The target is tRNA dimethylallyltransferase (MiaA) from Elusimicrobium minutum.

Target sequence: MTIIIAGPTAGGKTDLALNLAKLIGGEVVSVDSRQVYKYLTVGTAKPEGEYKNGVYNVDGVNYHLVDFLDLDKTYNTGSFTADASNTAYNINKKGKTAIFAGGTGMYMQSYFGGMDVLPKADQALRAQLADIADKEGKQSLHKMLSEADPESAALIPSGNLHRVMRALEIFKLTGKKASELRTNGFADISQNNFMVYIEWDKEELNKRIEIRTQGMFGGMLKETQDMLAKGYTRNSPGLRSLGYAEVIDFIEGKKTKPEALERIVILTRQYAKRQRTWFARYKNMYKADGSALNAEQILAEYAAWKK

Starting nanobody, numbered sequentially along the chain: QVQLVETGGGLVQPGGSLRLSCTASGFTFSRYWMHWVRQAPGKGLEWLSGINKGGSSTYYADSVKGRFTISRDNAKNTLYLQMNSLQPDDTAVYFCAKVRVYSGYDLFDYWGQGTQVTVSS

Co-folded model of the target and the binder:
């Protein structure tokens, strides 16, 4: 008993998920790499909620996989798959529908597809690894690989910098050893799952992102100031969430407020575009008009789909 | 059907005050954050202020901070904007907006038709 709601950032996924959960007596599972972090509510668009019996609750709906991870911790596809499996089991054991809602397509593919997706090259991470190799030698990277993924290290010569760096990149981005990844083709998870994709006109969504960012900035600033006061830094994994580095640049005087806002808007629009590109690979989604979302209609489509 | 109806606009002299109201219907008003935005002639939309579900937290753009006060009455399904010390560059159409998500800022879902505020001597 599962419904999947996908769409671009700022596209209305959370509101639709909560409305569906209320209609069907379901619970929501967040599929968002940023909402897992404690303290960061405004900049991650985390729904406002309170804990009831140890579970984050939003307007009477249990909302899972939000607000539980310290800012100093990393979170990846392996972590998500394990947490989502346990969470969905517990929801379904209660006879309730699990409503997965989010925009992190790699997390959805990892959990619902049952196979690992190779991440794209990360140029910043590759530069960091290349710098280590330049300063400490290729053997230092191969030693790092031996500690992270000994099976890959046994197969990859220490002199093959490209393969060593790729295996380390995969481990750092996914939390999984390259030796354990299943790289059999991309599975279209919409073939066997009821999946809703929230569509937006690009120009309309871009306008909404701009206004949203103007409204969020004050709250992001407050959150960021509070976390810096607690000793977190720009290098804390949670403060690498979209927009927070730009707020820190403003706090440190490296950017004016208009410059920080403009950069956050650009990054958010780029993220929304990557989400559209990712989800375009799923061919059997029910496409919902973002400007006219109707939870009762979507529930009727789900009932028909189950036949 | 969601409806947001703004009232209280008009012509006012510089330094004057106005109180805008936004009456909401077609959704559970008390479950949503609400916002005010404006659009001056020939310009883009400007976010002004936001208020959480219970009214305990309010937020303002720098351009209006100290002069404008957002409030809400959940029993009357009404959002307010008290505007003081109005200046000519406050001349705009003022809209209230419902946020689609039950938290403050995910996506501005619906806009009213707006109310005209003109500040002129």
């Amino acid at each position: 008993m599962t419904i999947i709601i996908a769409g671009p950032t700022a596209g209305g996924k959370t509101d639709l998920a909560l409305n569906l959960a209320k209609l069907i007596g379901g619970e929501v599972v967040s599929v968002d790499s940023r909402q897992v972090y404690k303290y960061l509510t405004v900049g991650t668009a985390k729904p406002e909620g309170e804990y009831k019996n140890g579970v984050y609750n939003v307007d009477g709906v249990n909302y899972h996989l939000v607000d539980f991870l310290d800012l100093d911790k990393t979170y990846n596809t392996g972590s998500f798959t394990a947490d989502a499996s346990n969470t969905a089991y517990n929801i379904n054991k209660k006879g309730k529908t699990a409503i997965f809602a989010g925009g992190t397509g790699m997390y959805m593919q990892s959990y619902f597809g049952g196979m690992d997706v190779l991440p794209k090259a990360d140029q910043a991470l590759r530069a960091q690894l290349a710098d280590i190799a330049d300063k400490e030698g290729k053997q230092s990277l191969h030693k790092m690989l031996s500690e992270a993924d000994p099976e890959s290290a046994a197969l990859i010569p220490s002199g093959n910098l490209h393969r060593v760096m790729r295996a380390l990149e995969i481990f750092k981005l996914t939390g999984k050893k390259a030796s354990e990844l299943r790289t059999n083709g991309f599975a279209d998870i919409s073939q066997n799952n009821f999946m809703v994709y929230i569509e937006w006109d690009k120009e309309e969504l871009n306008k909404r992102i701009e206004i949203r960012t103007q409204g969020m900035f004050g709250g992001m600033l407050k959150e960021t100031q509070d976390m810096l006061a607690k000793g977190y830094t720009r290098n804390s994994p949670g403060l690498r969430s979209l927009g927070y580095a730009e707020v820190i640049d403003f706090i440190e005087g490296k950017k004016t407020k208009p410059e920080a806002l403009e950069r956050i808007v650009i990054l958010t629009r780029q993220y929304a575009k990557r989400q559209r590109t990712w989800f375009a690979r799923y061919k059997n989604m029910y496409k919902a008009d973002g400007s006219a979302l109707n939870a009762e209609q979507i529930l009727a489509e789900y009932a028909a789909w189950k036949k | 059907q969601v409806q947001l109806v703004e009232t209280g606009g008009g012509l006012v002299q510089p330094g004057g005050s106005l109180r805008l109201s936004c009456t909401a219907s077609g959704f559970t008003f008390s479950r949503y954050w609400m916002h005010w935005v404006r659009q001056a002639p020939g310009k883009g939309l400007e976010w002004l202020s936001g208020i959480n579900k219970g009214g305990s937290s309010t937020y303002y753009a720098d351009s209006v901070k100290g002069r404008f006060t957002i409030s809400r009455d959940n029993a009357k399904n009404t959002l307010y904007l008290q505007m003081n010390s109005l200046q000519p560059d406050d001349t705009a159409v003022y809209f209230c907006a419902k946020v689609r998500v039950y938290s403050g800022y995910d996506l501005f879902d619906y806009w009213g038709q707006g109310t005209q505020v003109t500040v002129s001597s």

All structures and binding outcomes here are computed predictions, not experimental measurements.

Could you tell me whether Arg31Asn improves this binder's predicted affinity?

Prediction: No, affinity drops. In CDR1, Arg31 forms a salt bridge with the target's Asp59, despite lying near its like-charged Lys22. Neutral asparagine cannot supply that bridge, which may matter in this setting, but the candidate has no reliable modelled pose to inspect. The starting design remains the incumbent.

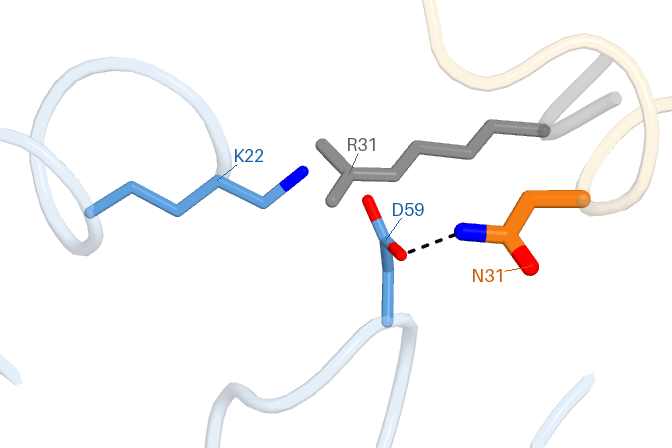
Arg31Asn beside target Lys22 and Asp59, with the old side chain gray, the new one orange and target residues blue. Throughout, dashed lines are the polar contacts of just the one model drawn; only those that persist from model to model count as bonds in the text.

Is Val101Glu worth synthesizing if our goal is tighter binding?

Prediction: Yes, it is expected to bind better. In CDR3, Val101 rests against target Thr14, whereas glutamate makes a backbone hydrogen bond to target Asp15. New backbone hydrogen bonds also join binder Leu45 to target Gln214 and binder Tyr102 to target Glu48. These gains plausibly outweigh placing a negative charge near target Asp59. This candidate becomes the incumbent.

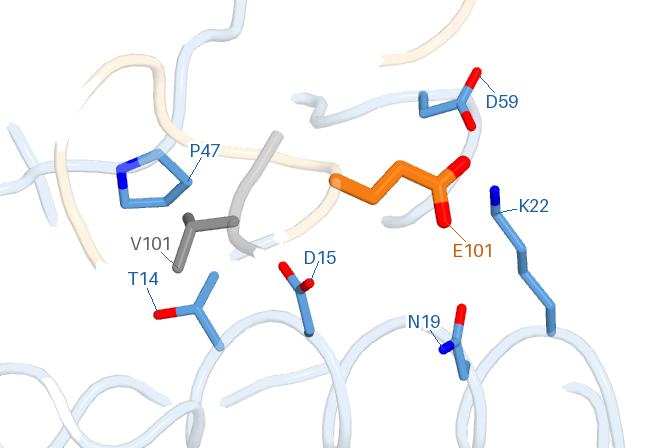
Val101Glu among target Thr14, Asp15, Lys22 and Asp59.

I'm tempted to drop Phe108Tyr + Asp109Lys from the panel. Would we miss a better binder?

Prediction: No, drop it; modelled binding declines sharply. Both original CDR3 residues make backbone hydrogen bonds to target Arg208, and Phe108 lies against target Ile211 and Arg212. The candidate cannot be placed with confidence. A hydroxyl on the ring or a positive charge near those arginines could be responsible.

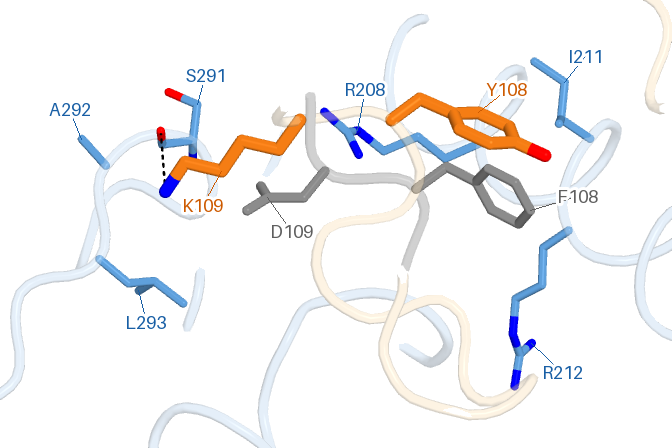
Phe108Tyr + Asp109Lys near target Arg208, Ile211 and Arg212.

Does Tyr105Phe + Asp106Asn make this a weaker binder?

Prediction: No, computed binding is essentially unchanged. Without its hydroxyl, the CDR3 ring at 105 loses target Val42 but keeps Gly215 and Met216. Next door, Asn106 touches target Ala45 and hydrogen-bonds to Arg212, much as aspartate does. Neither hydroxyl nor charge seems essential, and the incumbent stays.

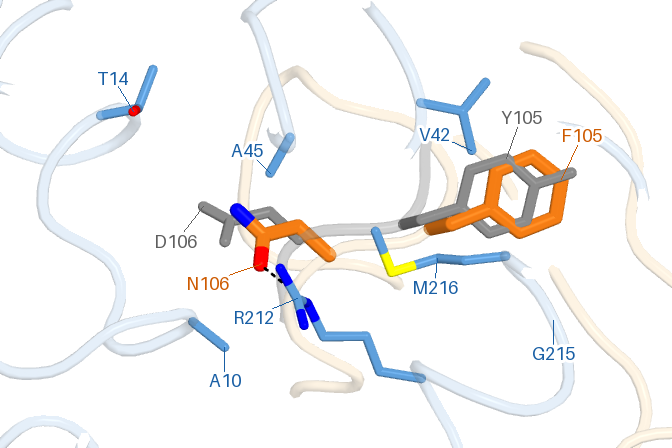
Tyr105Phe + Asp106Asn with target Val42, Ala45, Arg212, Gly215 and Met216.

Would you expect Leu107His + Tyr110Asn, both in CDR3, to loosen the binder's hold?

Prediction: No, the modelled hold is about the same. His107 keeps leucine's contact with target Trp200 and reaches the target's Ala10–Gly12 loop, hydrogen-bonding to the Ala10 backbone. Tyr110 only grazes target Ser291, and asparagine finds no lasting partner. Meanwhile binder Arg31 loses its salt bridge to target Asp59, so gains and losses may cancel. Neither change is kept.

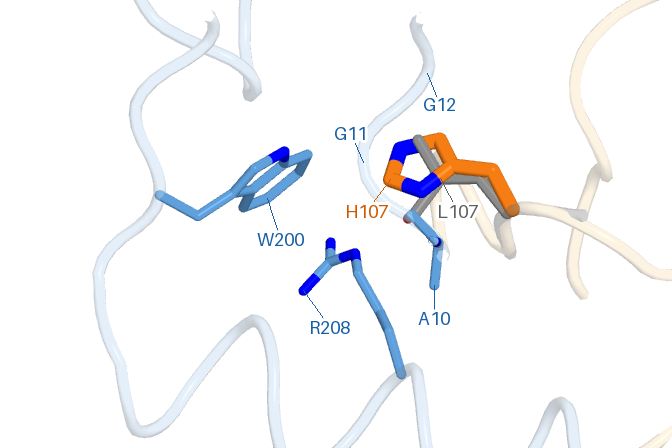
Leu107His beside target Ala10, Gly11, Gly12 and Trp200.

Could you say whether Lys98Arg + Tyr105Phe is favorable for binding?

Prediction: Neutral, neither favorable nor harmful. At the base of CDR3, neither lysine nor arginine at 98 steadily touches the target. Phe105 again gives up target Val42 while retaining Gly215 and Met216, suggesting that the ring matters more than its hydroxyl. The incumbent stands.

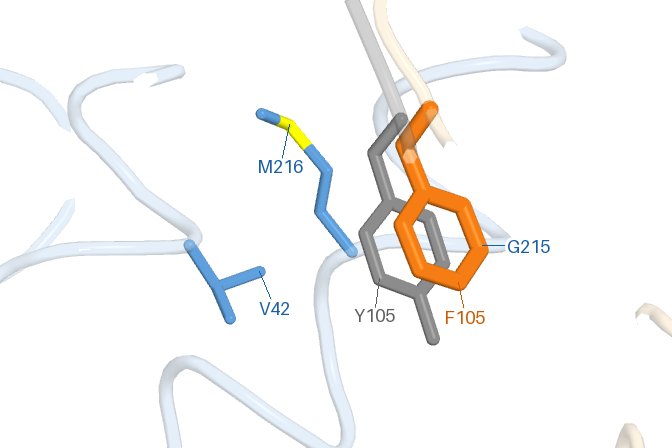
Tyr105Phe with target Val42, Gly215 and Met216.

Can you tell me whether Tyr105Trp + Leu107Phe improves predicted affinity?

Prediction: Yes, affinity improves greatly. Trp105 lies against target Gly215 and Met216, without tyrosine's contact to Val42. Phe107 keeps leucine's contact with target Trp200 and adds Gly11 and Gly12. Glycines leave backbone exposed, and broader aromatic faces may cover it well, although neither change can take the credit alone. Both enter the incumbent.

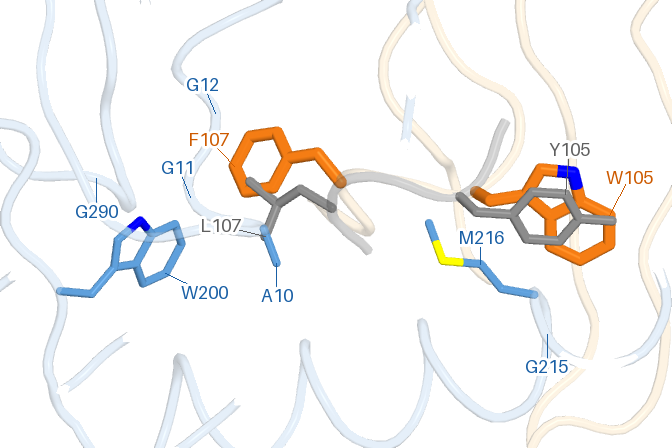
Tyr105Trp + Leu107Phe among target Gly11, Gly12, Trp200, Gly215 and Met216.

If we want tighter binding, is Arg31Ser + Glu101Arg + Phe107Leu worth making?

Prediction: Probably not; computed binding looks unchanged. Ser31 gives up the salt bridge to target Asp59, and Arg101 takes it over, trading glutamate's like-charge encounter with Asp59 for one with target Lys22. Leu107 keeps target Gly11 and Trp200, loses Gly12, and adds Ala10 and Arg208. Binder Asp106 loses a salt bridge to target Arg212. The exchanges appear to balance, and the incumbent stays.

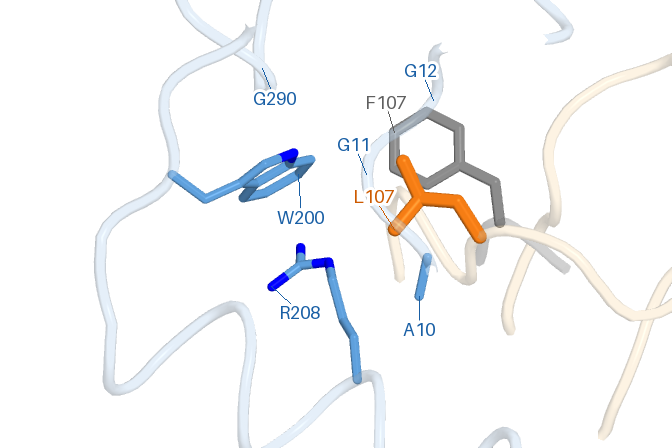
Phe107Leu beside target Ala10, Gly11, Gly12, Trp200 and Arg208.

Suppose I leave Glu101Gln + Phe107Met + Phe108Tyr off the panel. Am I missing a better binder?

Prediction: No, leave it off; predicted binding declines. Gln101 removes the negative charge near target Asp59 and makes a backbone hydrogen bond to target Asp15. However, Met107 trades target Gly11, Gly12 and Trp200 for Ala10 and Arg208, while Tyr108 loses contact with target Arg212. The lost packing may outweigh the electrostatic relief, and the candidate is set aside.

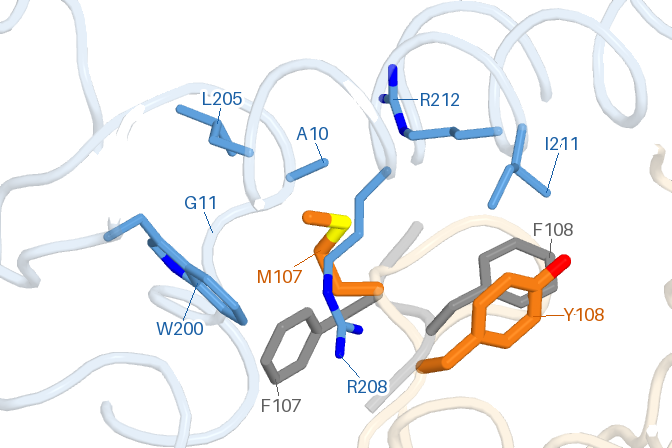
Phe107Met + Phe108Tyr with target Ala10, Trp200, Arg208, Ile211 and Arg212.

Does Phe107Leu + Phe108Tyr make the nanobody a weaker binder?

Prediction: Yes, it is modelled as weaker. Leu107 retains target Gly11 and Trp200, but Tyr108 again loses target Arg212, and binder Asp106 loses its bridge to that arginine and sits near the like-charged target Asp15. Suspicion falls on Tyr108, though this pair does not isolate it. The incumbent holds.

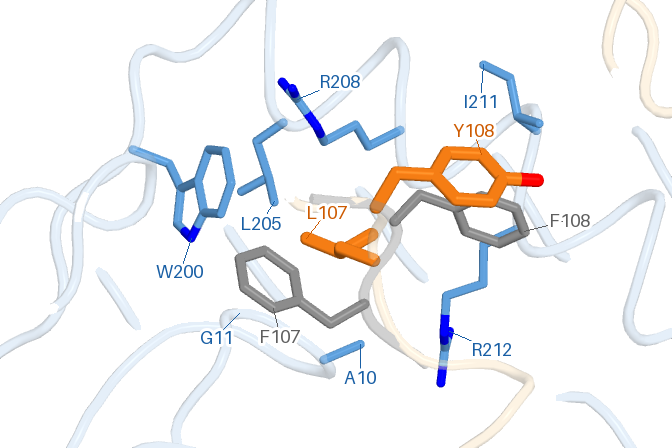
Phe107Leu + Phe108Tyr with target Gly11, Trp200, Arg208, Ile211 and Arg212.

Would you expect Trp33Arg + Asp106Gln to loosen the hold on the target?

Prediction: Yes, the computed hold loosens greatly. In CDR1, Trp33 leans on target Glu48 and hydrogen-bonds to it, while binder Asp106 touches target Ala45 and pairs with Arg212. Arginine might seem a natural partner for Glu48, but no dependable pose emerges, so contacts cannot tell us which change does the damage. Neither is kept.

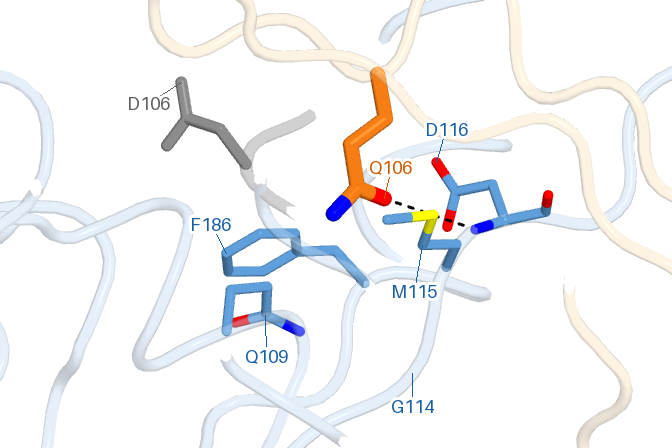
Asp106Gln, with the old binder laid onto the new pose, near target Gln109, Gly114, Met115, Asp116 and Phe186.

May I ask whether Glu101Gln + Phe107Leu is favorable for binding?

Prediction: Yes, favorable. Gln101 makes a backbone hydrogen bond to target Asp15 without putting a like charge near Asp59. Leu107 lets go of target Gly11 but keeps Gly12 and Trp200. Binder Trp105 gains a backbone hydrogen bond to target Arg212 as binder Asp106 loses its salt bridge there. Less repulsion with packing largely preserved is a plausible explanation. This candidate becomes the incumbent.

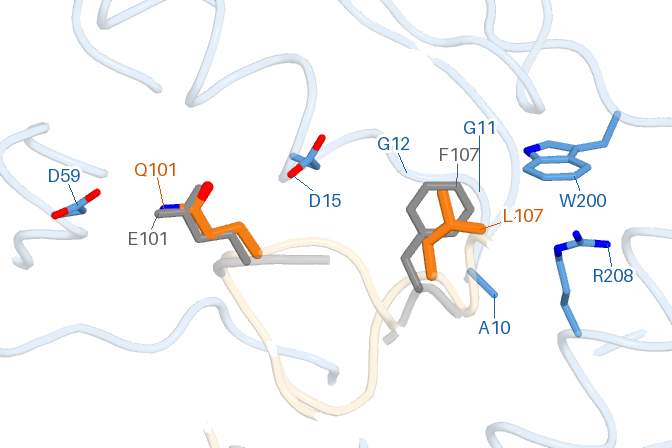
Glu101Gln + Phe107Leu among target Gly11, Gly12, Asp15, Asp59 and Trp200.

Would you tell me whether Arg31Lys + Lys53Arg + Tyr59Phe improves predicted affinity?

Prediction: No, affinity is steady. In CDR2, Arg53 preserves lysine's salt bridge to target Glu48, so either positive side chain seems to serve. Binder positions 31 and 59 have no persistent target contact before or after these changes. The incumbent remains.

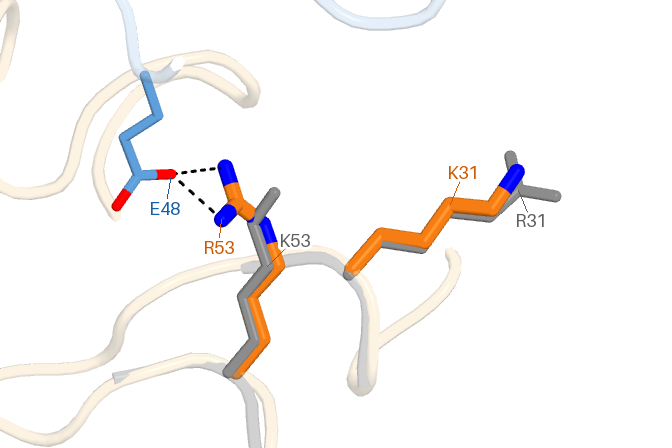
Arg31Lys + Lys53Arg, shown with target Glu48.

Is Ser103Thr + Phe108Tyr worth synthesizing for tighter binding?

Prediction: No, it probably binds worse, though this result is uncertain. Serine and threonine at CDR3 position 103 both merely brush the target loop around Lys46. Tyr108 keeps target Arg208 and Ile211 but once more loses Arg212. Elsewhere, binder Trp33 and Lys53 lose their polar bonds to target Glu48, and binder Arg100 loses its salt bridge to target Asp15. These losses could explain a decline, and neither change is kept.

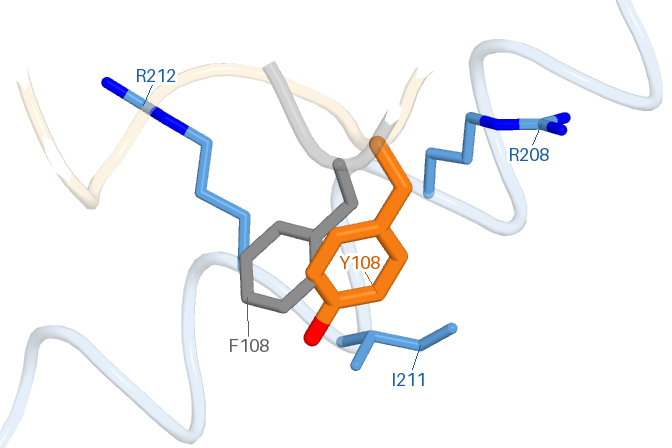
Phe108Tyr beside target Arg208, Ile211 and Arg212.

The best design overall carries Val101Gln + Tyr105Trp, with position 107 back at its original leucine, and is predicted to bind far better than the start.

Final sequence: QVQLVETGGGLVQPGGSLRLSCTASGFTFSRYWMHWVRQAPGKGLEWLSGINKGGSSTYYADSVKGRFTISRDNAKNTLYLQMNSLQPDDTAVYFCAKVRQYSGWDLFDYWGQGTQVTVSS

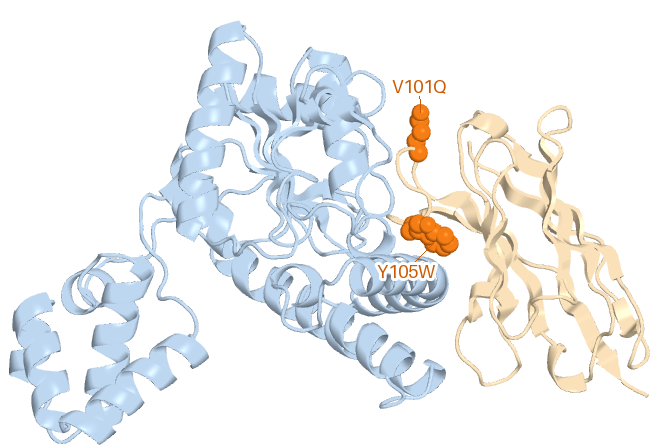
The final complex, with the target pale blue, the binder pale orange and the side chains from Val101Gln + Tyr105Trp as orange spheres.

What, then, does this target want? The predictions favor an interface led by CDR3: tryptophan at 105 over target Gly215 and Met216, leucine or phenylalanine at 107 against target Trp200, and phenylalanine at 108 against target Ile211 and Arg212. At 101 they favor neutral, polar glutamine near target Asp15 and Asp59. The preferences at all four positions are inferred largely from combined changes.

Around this core, the modelled binder pairs Arg100 with target Asp15, Tyr102 with target Asn19 and Lys22, and Trp33 and a positive residue at 53 with target Glu48. Its framework residues Leu45, Trp47 and Trp111 cover the target helix around Ile211, while its Asp62 bridges to target Lys257.

The predictions discourage tyrosine at 108, since every candidate carrying it fares worse or probably worse, although it never appears alone. They also disfavor Arg31Asn in the starting design and, most strongly, the pairs Phe108Tyr + Asp109Lys and Trp33Arg + Asp106Gln.